The target was a MORN repeat variant from Variovorax: MAESAARGPSCGASAVMSWTAYSRPTLRSHHQPSMPIDAELNIAEIPYESGAIRFRYARVMAPDRTRWIRHGLFVAYHENGTVASEGQYVDGKEDGPWRDLHPNGQPAAEGRYSAGRQVGAWRFWKPDGTQEPIADYGE

The starting binder was an antibody Fv, numbered sequentially along each chain: VH: QVQLVQSGAEVKKPGASVKVSCKAFGYSFTSYYIHWVRQAPGQGLEWVGWIYSYDGKTRYAQKFQGRVTMTRDTSISTAYMELSRLRSDDTAVYYCARSRPYPFAPLDSWGQGTMVTVSS VL: DIQMTQSPSSVSASVGDRVTIACQASQYIDHFLNWYQQRPGKAPQLLIYKADILHSGVPSRFSGSGSGTDFTLTINSLQPEDFATYYCQQDYDEPFTFGGGTKLEIK

Co-folded model of the target and the binder:
Amino acid sequence: MAESAARGPSCGASAVMSWTAYSRPTLRSHHQPSMPIDAELNIAEIPYESGAIRFRYARVMAPDRTRWIRHGLFVAYHENGTVASEGQYVDGKEDGPWRDLHPNGQPAAEGRYSAGRQVGAWRFWKPDGTQEPIADYGE
Amino acid sequence: QVQLVQSGAEVKKPGASVKVSCKAFGYSFTSYYIHWVRQAPGQGLEWVGWIYSYDGKTRYAQKFQGRVTMTRDTSISTAYMELSRLRSDDTAVYYCARSRPYPFAPLDSWGQGTMVTVSS
Amino acid sequence: DIQMTQSPSSVSASVGDRVTIACQASQYIDHFLNWYQQRPGKAPQLLIYKADILHSGVPSRFSGSGSGTDFTLTINSLQPEDFATYYCQQDYDEPFTFGGGTKLEIK
């Protein structure tokens, strides 16, 4: 059910929603690094079986028009509606700042991805907020 | 460092239940899913389900729905899988494995496996 | 459910050989495919995730490629410890299904 919505080229949500909270402080046209890509942009919403939103993410149609590629903001939710993960995809792979959150809203992990790989220092916390040892993944 | 240690082998008769444990060491138990994956003798791997150690939420493969129950005890960093109404084709090695509790996270550490033999 | 088909089911090879193992998904799974190595009598171990990223500590003679539905695992210059069974797994959608395995045997 949820995957069929993500597969259809006409099953898009509003592209405007994907850039409001995390891309930049303003939506002015001369702020190029945070601007949406000119490609055909679509927002997918994938629910849990309960109907609560599980994933919401930006995607673009592949150049060969056979599939959607995750590109832009990605948010995953716990079933209670709180954010579980958020970050960006570039050409189908995680890129840039990323964070994961426990169901109580406490940060669980924070760091950066480069082309789908964790890079640099990653910080981790238990659900009670106690920080765990940092992992360093290098460049 | 990260280690998942499972309970010992079990021999059961058809119709019985089995409960396998998986104790976590070296990481924050409540920050991960624990998955259960089984392997019948000479066969491949079959995903049974996961439990989120933080809140105890579960997801089971439809094949096991109604016969499997996954639980955890956060005070001793231990996950459990109980499989009821055992049949001979439930004979398998049962593995626990962890993943981050976010999309597309692989099974990055595995327990040693627990052999469950169901014979009449 | 997404079905994962591996080929070949077994392959015989010698130390030093190059081996390629294929995995095909019954629907598009983007890059969300993992490879596991299982040595005889041992638990599986993560080898590659997201199709082409080596897990920490995995030797560079292993590589993965592919996206969409067709994926490959390549082992360059086989070593004695590489004789094992290899499984692909998709984590795109539940249930998280595995391929049937490819047994790599010494010739």

Nobody measured binding here; every structure and every outcome came from a prediction model.

## Step 1: Substitutions in both chains

For the variant combining heavy Y54L and R100I with light Y49Q and I53T, predicted binding strength shrank sharply. In the starting design, heavy Y54 hydrogen-bonded to target N104 and rested on P127, heavy R100 lay against target F124, and light I53 met target G116 and R117. Light Y49, in the framework, had no lasting contact. The variant could not be placed reliably, and no single substitution could take the blame.

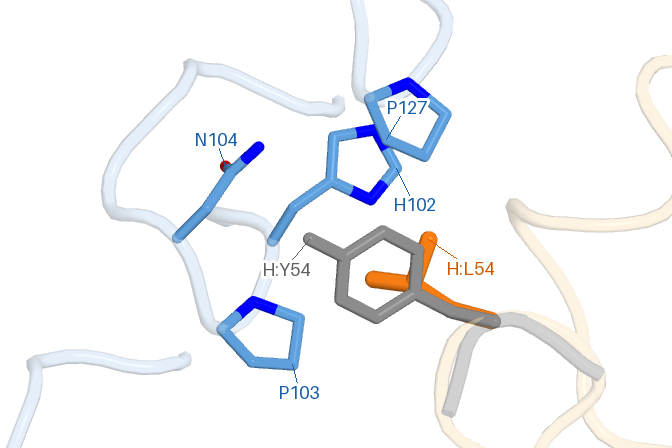
Heavy Y54L is laid onto the earlier pose near target H102, P103, N104 and P127, with the old side chain gray, the new one orange and target residues blue. Each close-up shows one of several predicted models, with close polar atoms joined by dashes; some don't hold up in repeat predictions, and the text doesn't count them.

## Step 2: Light K50G

The model said light K50G left the interface about as strong as before. Glycine gave up this CDR-L2 lysine's salt bridge to target E94, but the binder shifted and heavy R100 left target F124 to pair with E94 instead. That exchange may have covered the loss. The starting design remained the current lead.

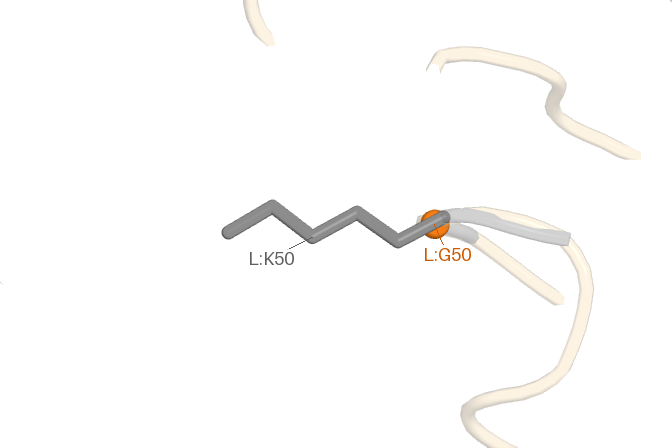
Light K50G is shown with the old binder laid onto the new pose and no target residue close enough to draw.

## Step 3: Heavy R100S

Heavy R100S was flagged in the prediction as probably looser than the current lead. The CDR-H3 arginine had leaned on target F124, and with serine no dependable pose emerged. Serine was plausibly too short to reach that ring.

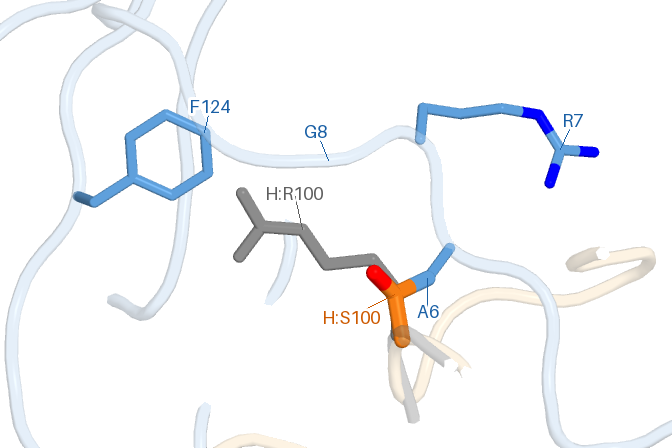
Heavy R100S appears with target A6, R7, G8 and F124.

## Step 4: Heavy Y54L

According to the structural model, heavy Y54L alone decreased binding. This CDR-H2 tyrosine had offered a hydrogen bond to target N104 and a flat face to P127. Leucine has neither hydroxyl nor ring, a likely reason, though the variant's placement was uncertain.

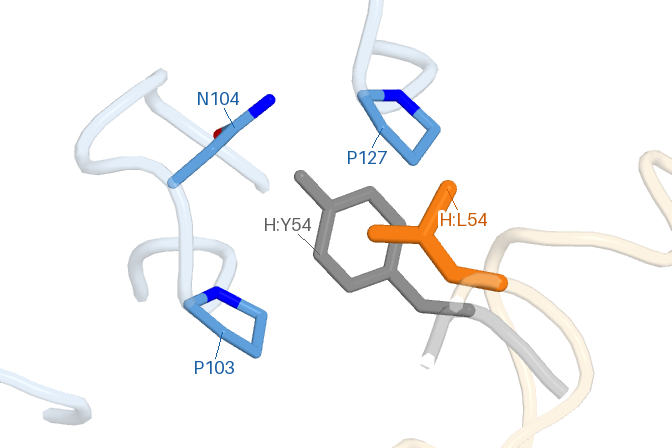
Heavy Y54L appears with target P103, N104 and P127.

## Step 5: Heavy Y102F

With heavy Y102F, the modelled complex seemed just as tightly bound. The pose moved, yet the CDR-H3 ring still sat against target D100, suggesting that the hydroxyl contributed little. The current lead kept its tyrosine.

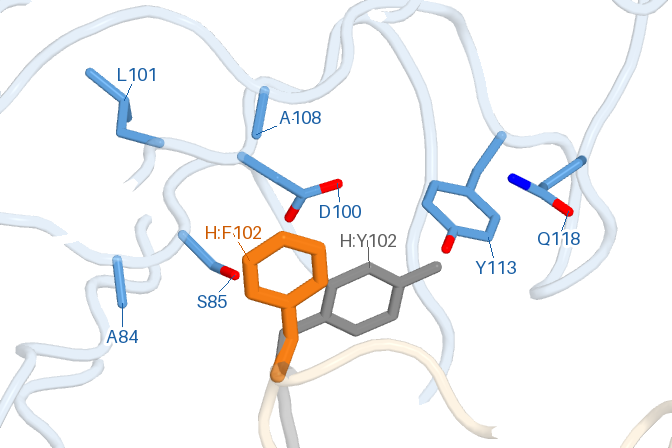
Heavy Y102F is shown among target A84, S85, D100, L101 and Y113.

## Step 6: Heavy Y52R

For the heavy Y52R variant, computed binding strength fell. The CDR-H2 tyrosine had rested on target P103, whereas arginine gave no trustworthy pose. Aromatic rings pair well with proline, and a flexible, charged side chain may have been a poor stand-in.

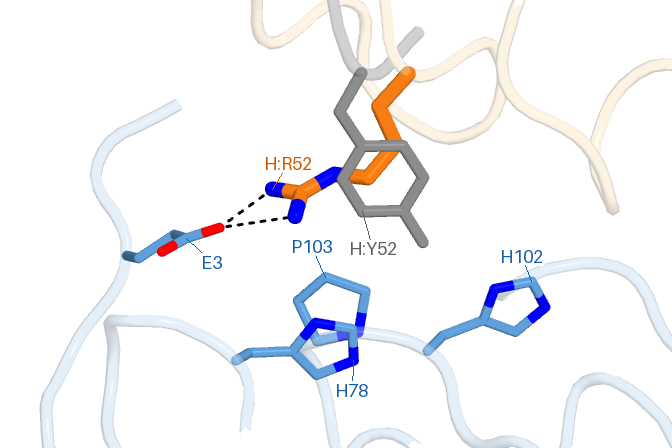
Heavy Y52R appears with target E3, H78, H102 and P103.

## Step 7: Heavy S28W

The model said heavy S28W weakened the interface. The CDR-H1 serine had only grazed target K126 and E132, and the tryptophan variant found no settled arrangement. Its bulk may have fitted poorly, but such faint contacts did not explain the loss.

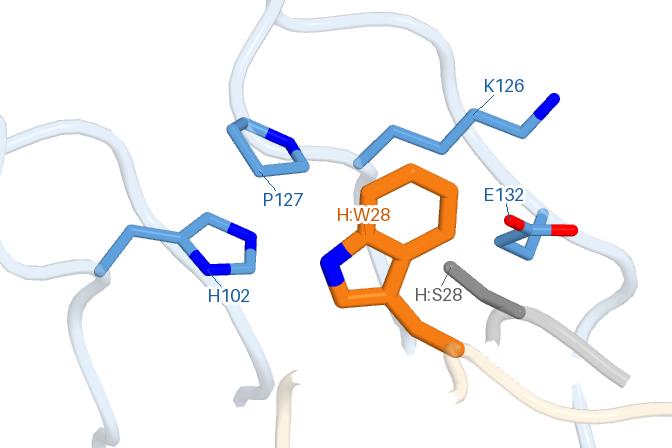
Heavy S28W is shown near target H102, K126, P127 and E132.

## Step 8: CDR-H3 and the light chain

Heavy F104Y, together with light D30E, H31Y and D91N, was flagged by the model as probably tighter, and this variant became the current lead.

Heavy F104 had merely brushed target R70 and Y89; tyrosine, with its added hydroxyl, pressed against R70 and hydrogen-bonded to it. Light E30 kept the aspartate's salt bridge to target R70 and also reached P9. Light H31 had skimmed target D91, G92 and K93, whereas tyrosine lay along K93 and hydrogen-bonded to E94. Light position 91 made no steady contact either way. The new hydrogen bonds plausibly helped, but the pose also shifted, and no substitution was tested alone.

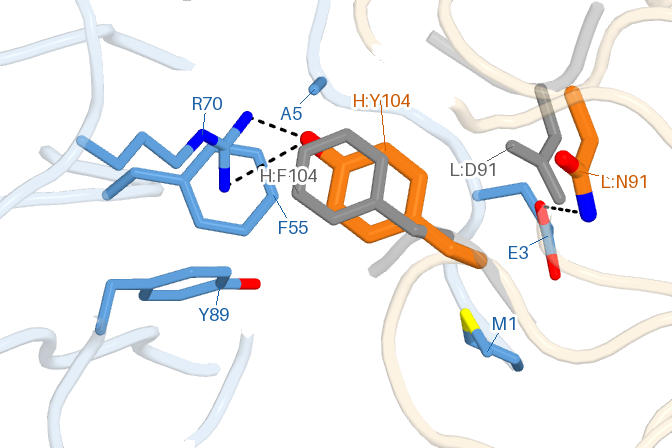
Heavy F104Y and light D91N appear with target M1, E3, A5, F55, R70 and Y89.

## Step 9: Light Y92P

According to the structural model, light Y92P greatly decreased binding. The CDR-L3 tyrosine had covered target G8 and P9; proline lost that contact and the binder moved. Proline also constrains the backbone, so it may have distorted the loop.

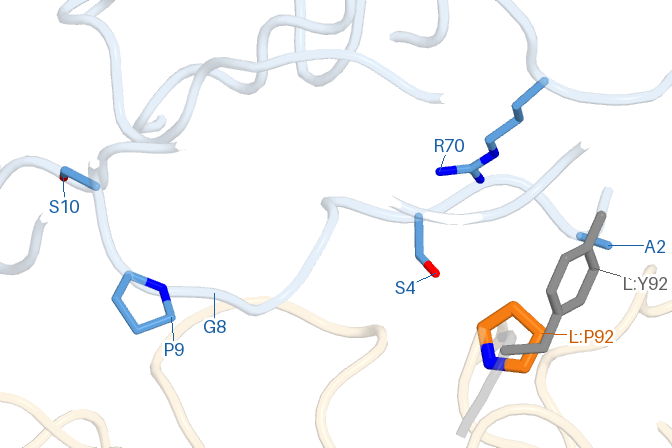
Light Y92P appears with target A2, S4, G8, P9, S10 and R70.

## Step 10: Heavy K57R

With heavy K57R, the predicted complex seemed about as tight, and the substitution was not kept. The CDR-H2 lysine had formed a salt bridge with target E79. In a shifted pose, arginine only grazed target H78 and P103, while light D93 neared the like-charged target E3. These contacts did not explain why binding was predicted to hold.

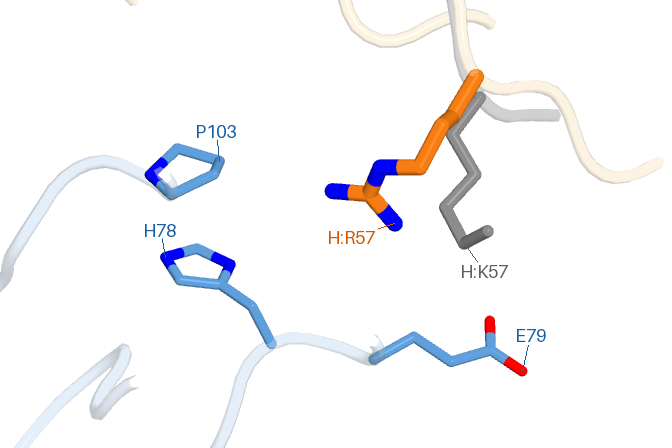
Heavy K57R is shown beside target H78, E79 and P103.

## Step 11: CDR-H1, CDR-H3 and CDR-L2

For the variant carrying heavy S28Y, Y33R and P103S with light I53L, expected binding strength dropped. Heavy Y28 added target E132 to the existing K126 contact, heavy R33 let go of target M1 and A2, and light L53 stayed on target G116 and R117. Heavy S103 traded proline's packing against target M1, F55 and F74 for a hydrogen bond to W98. Losing that hydrophobic fit was one possible cause, even though the pose shifted and heavy Y102 picked up target H78 and A84.

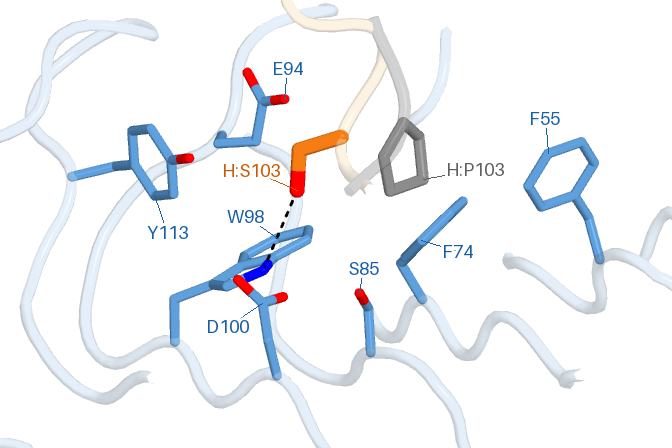
Heavy P103S is shown among target F55, F74, S85, W98 and D100.

## Step 12: Heavy Y33K

The model said heavy Y33K strengthened the interface, and it joined the current lead. The CDR-H1 tyrosine had touched target M1 and A2, while lysine held no steady contact. The benefit may have been indirect, since the binder resettled and heavy Y104 gained packing against target F55.

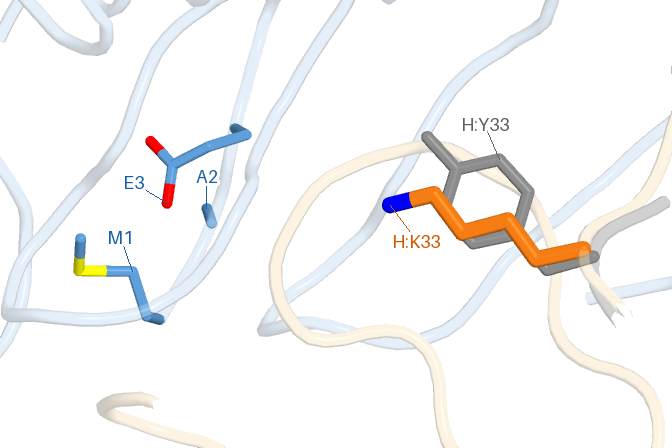
Heavy Y33K appears with target M1, A2 and E3.

## Step 13: Exchanging ring side chains

Heavy Y54K and P103Y, with light F32V and Y92W, were flagged in the prediction as probably far looser. Heavy Y54 had engaged target P103, N104 and P127, and heavy P103 had fitted against target F55 and A76. Light F32 had leaned on target R70, which light Y92 only brushed. No reliable pose remained. Lost aromatic packing or crowding could have been responsible, but the effects could not be separated.

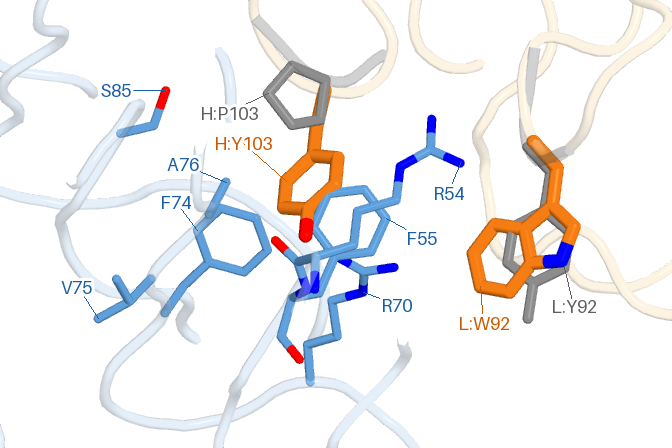
Heavy P103Y and light Y92W are laid onto the earlier pose near target R54, F55, R70, F74 and A76.

## Step 14: Light F96Y

According to the structural model, light F96Y left binding essentially unaffected. This CDR-L3 phenylalanine had no steady partner, and tyrosine scarcely reached target R54, apparently too little to matter. Phenylalanine stayed.

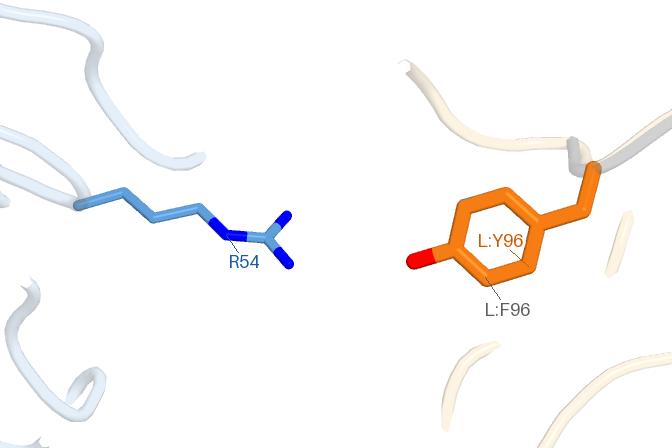
Light F96Y is shown beside target R54.

## Step 15: Heavy A105R

With heavy A105R, the modelled complex seemed much more tightly bound, making this the current lead. The small CDR-H3 alanine had made no lasting contact, but the long, positive arginine formed a salt bridge with target D100. That pairing apparently outweighed the loss of the hydrogen bond from heavy Y54 to target N104.

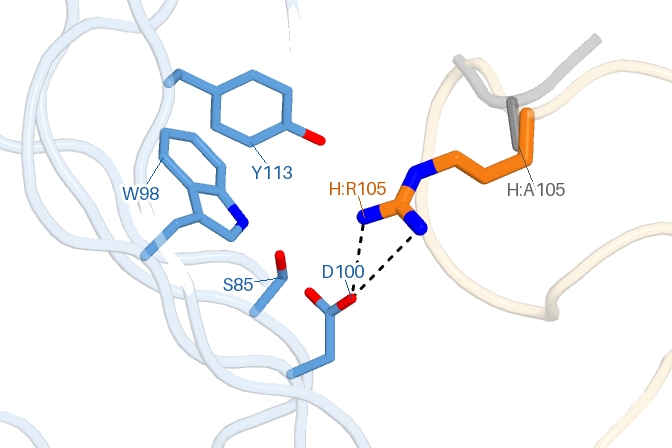
Heavy A105R appears with target S85, W98, D100 and Y113.

## Step 16: Heavy S28D

For the heavy S28D variant, predicted binding strength held steady. Like serine, aspartate rested against target K126, forming no salt bridge despite their opposite charges. Light D52 gained one with target R117, to no evident benefit, and serine was retained.

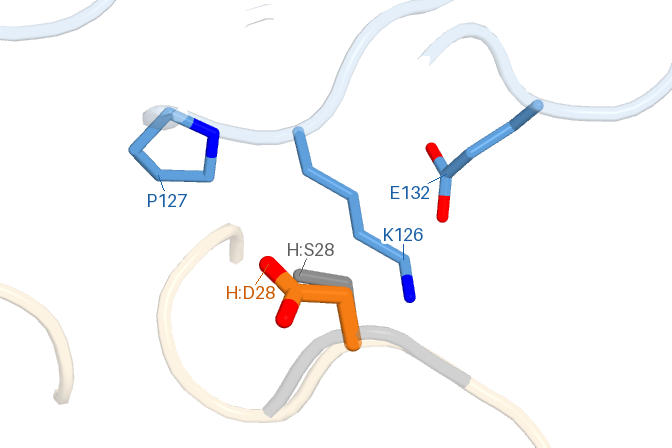
Heavy S28D is shown near target K126, P127 and E132.

## Step 17: Heavy R105S

The model said heavy R105S weakened the interface. The salt bridge to target D100 vanished, and heavy Y102 lost its hold on target A84 and L101. Hydrogen bonds gained from heavy S31 to target E132 and from heavy Y54 to target N104 did not compensate. Serine, like alanine, presumably lacked the reach and charge this position needed.

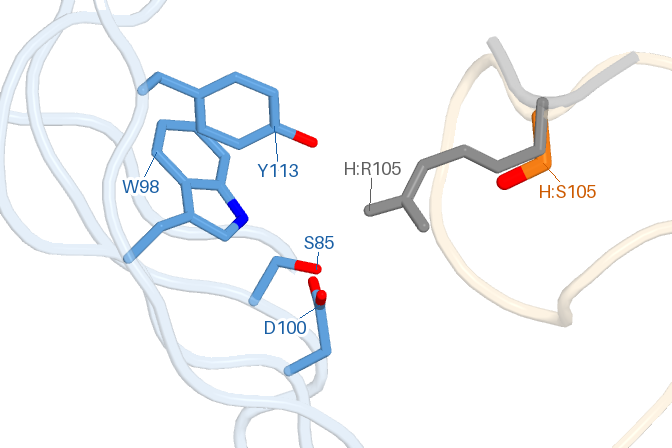
Heavy R105S appears with target S85, W98, D100 and Y113.

## What the predictions favored

The best design came from step 15 and was predicted to bind far better than the start. It carried heavy Y33K, F104Y and A105R with light D30E, H31Y and D91N: VH: QVQLVQSGAEVKKPGASVKVSCKAFGYSFTSYKIHWVRQAPGQGLEWVGWIYSYDGKTRYAQKFQGRVTMTRDTSISTAYMELSRLRSDDTAVYYCARSRPYPYRPLDSWGQGTMVTVSS VL: DIQMTQSPSSVSASVGDRVTIACQASQYIEYFLNWYQQRPGKAPQLLIYKADILHSGVPSRFSGSGSGTDFTLTINSLQPEDFATYYCQQNYDEPFTFGGGTKLEIK

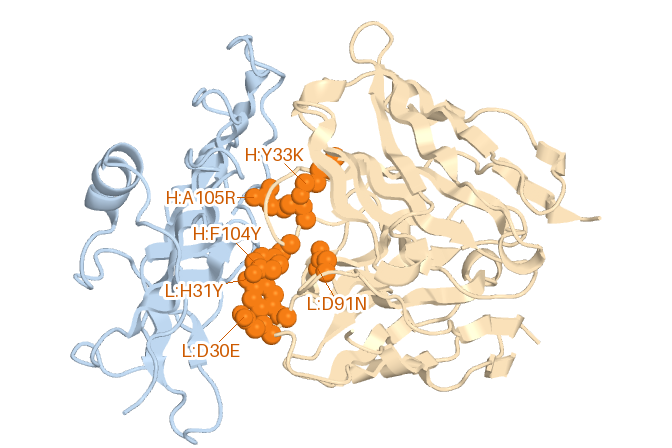
The whole final complex is shown with the target pale blue, the binder pale orange and side chains that differ from the start as orange spheres.

So what did this target want? Most clearly, the predictions favored a long, positive side chain at heavy 105, facing target D100. Other charge pairs surrounded it: heavy R59 with target E79, light E30 with target R70, light D52 with target K93, and the apparently replaceable light K50 with target E94.

They also favored rings. Heavy Y52 and Y54 lay against the target's prolines, either tyrosine or phenylalanine served at heavy 102, and heavy P103 fitted target F55 and A76. Heavy Y104 and light F32 met target R70, while light Y31 reached target K93 and E94, though these positions and heavy 103 were only ever changed in combinations. Heavy 33 was an exception, where lysine outdid tyrosine.

The predictions argued against short side chains at heavy 100 or 105, leucine at heavy 54, arginine at heavy 52, tryptophan at heavy 28 and, especially, proline at light 92.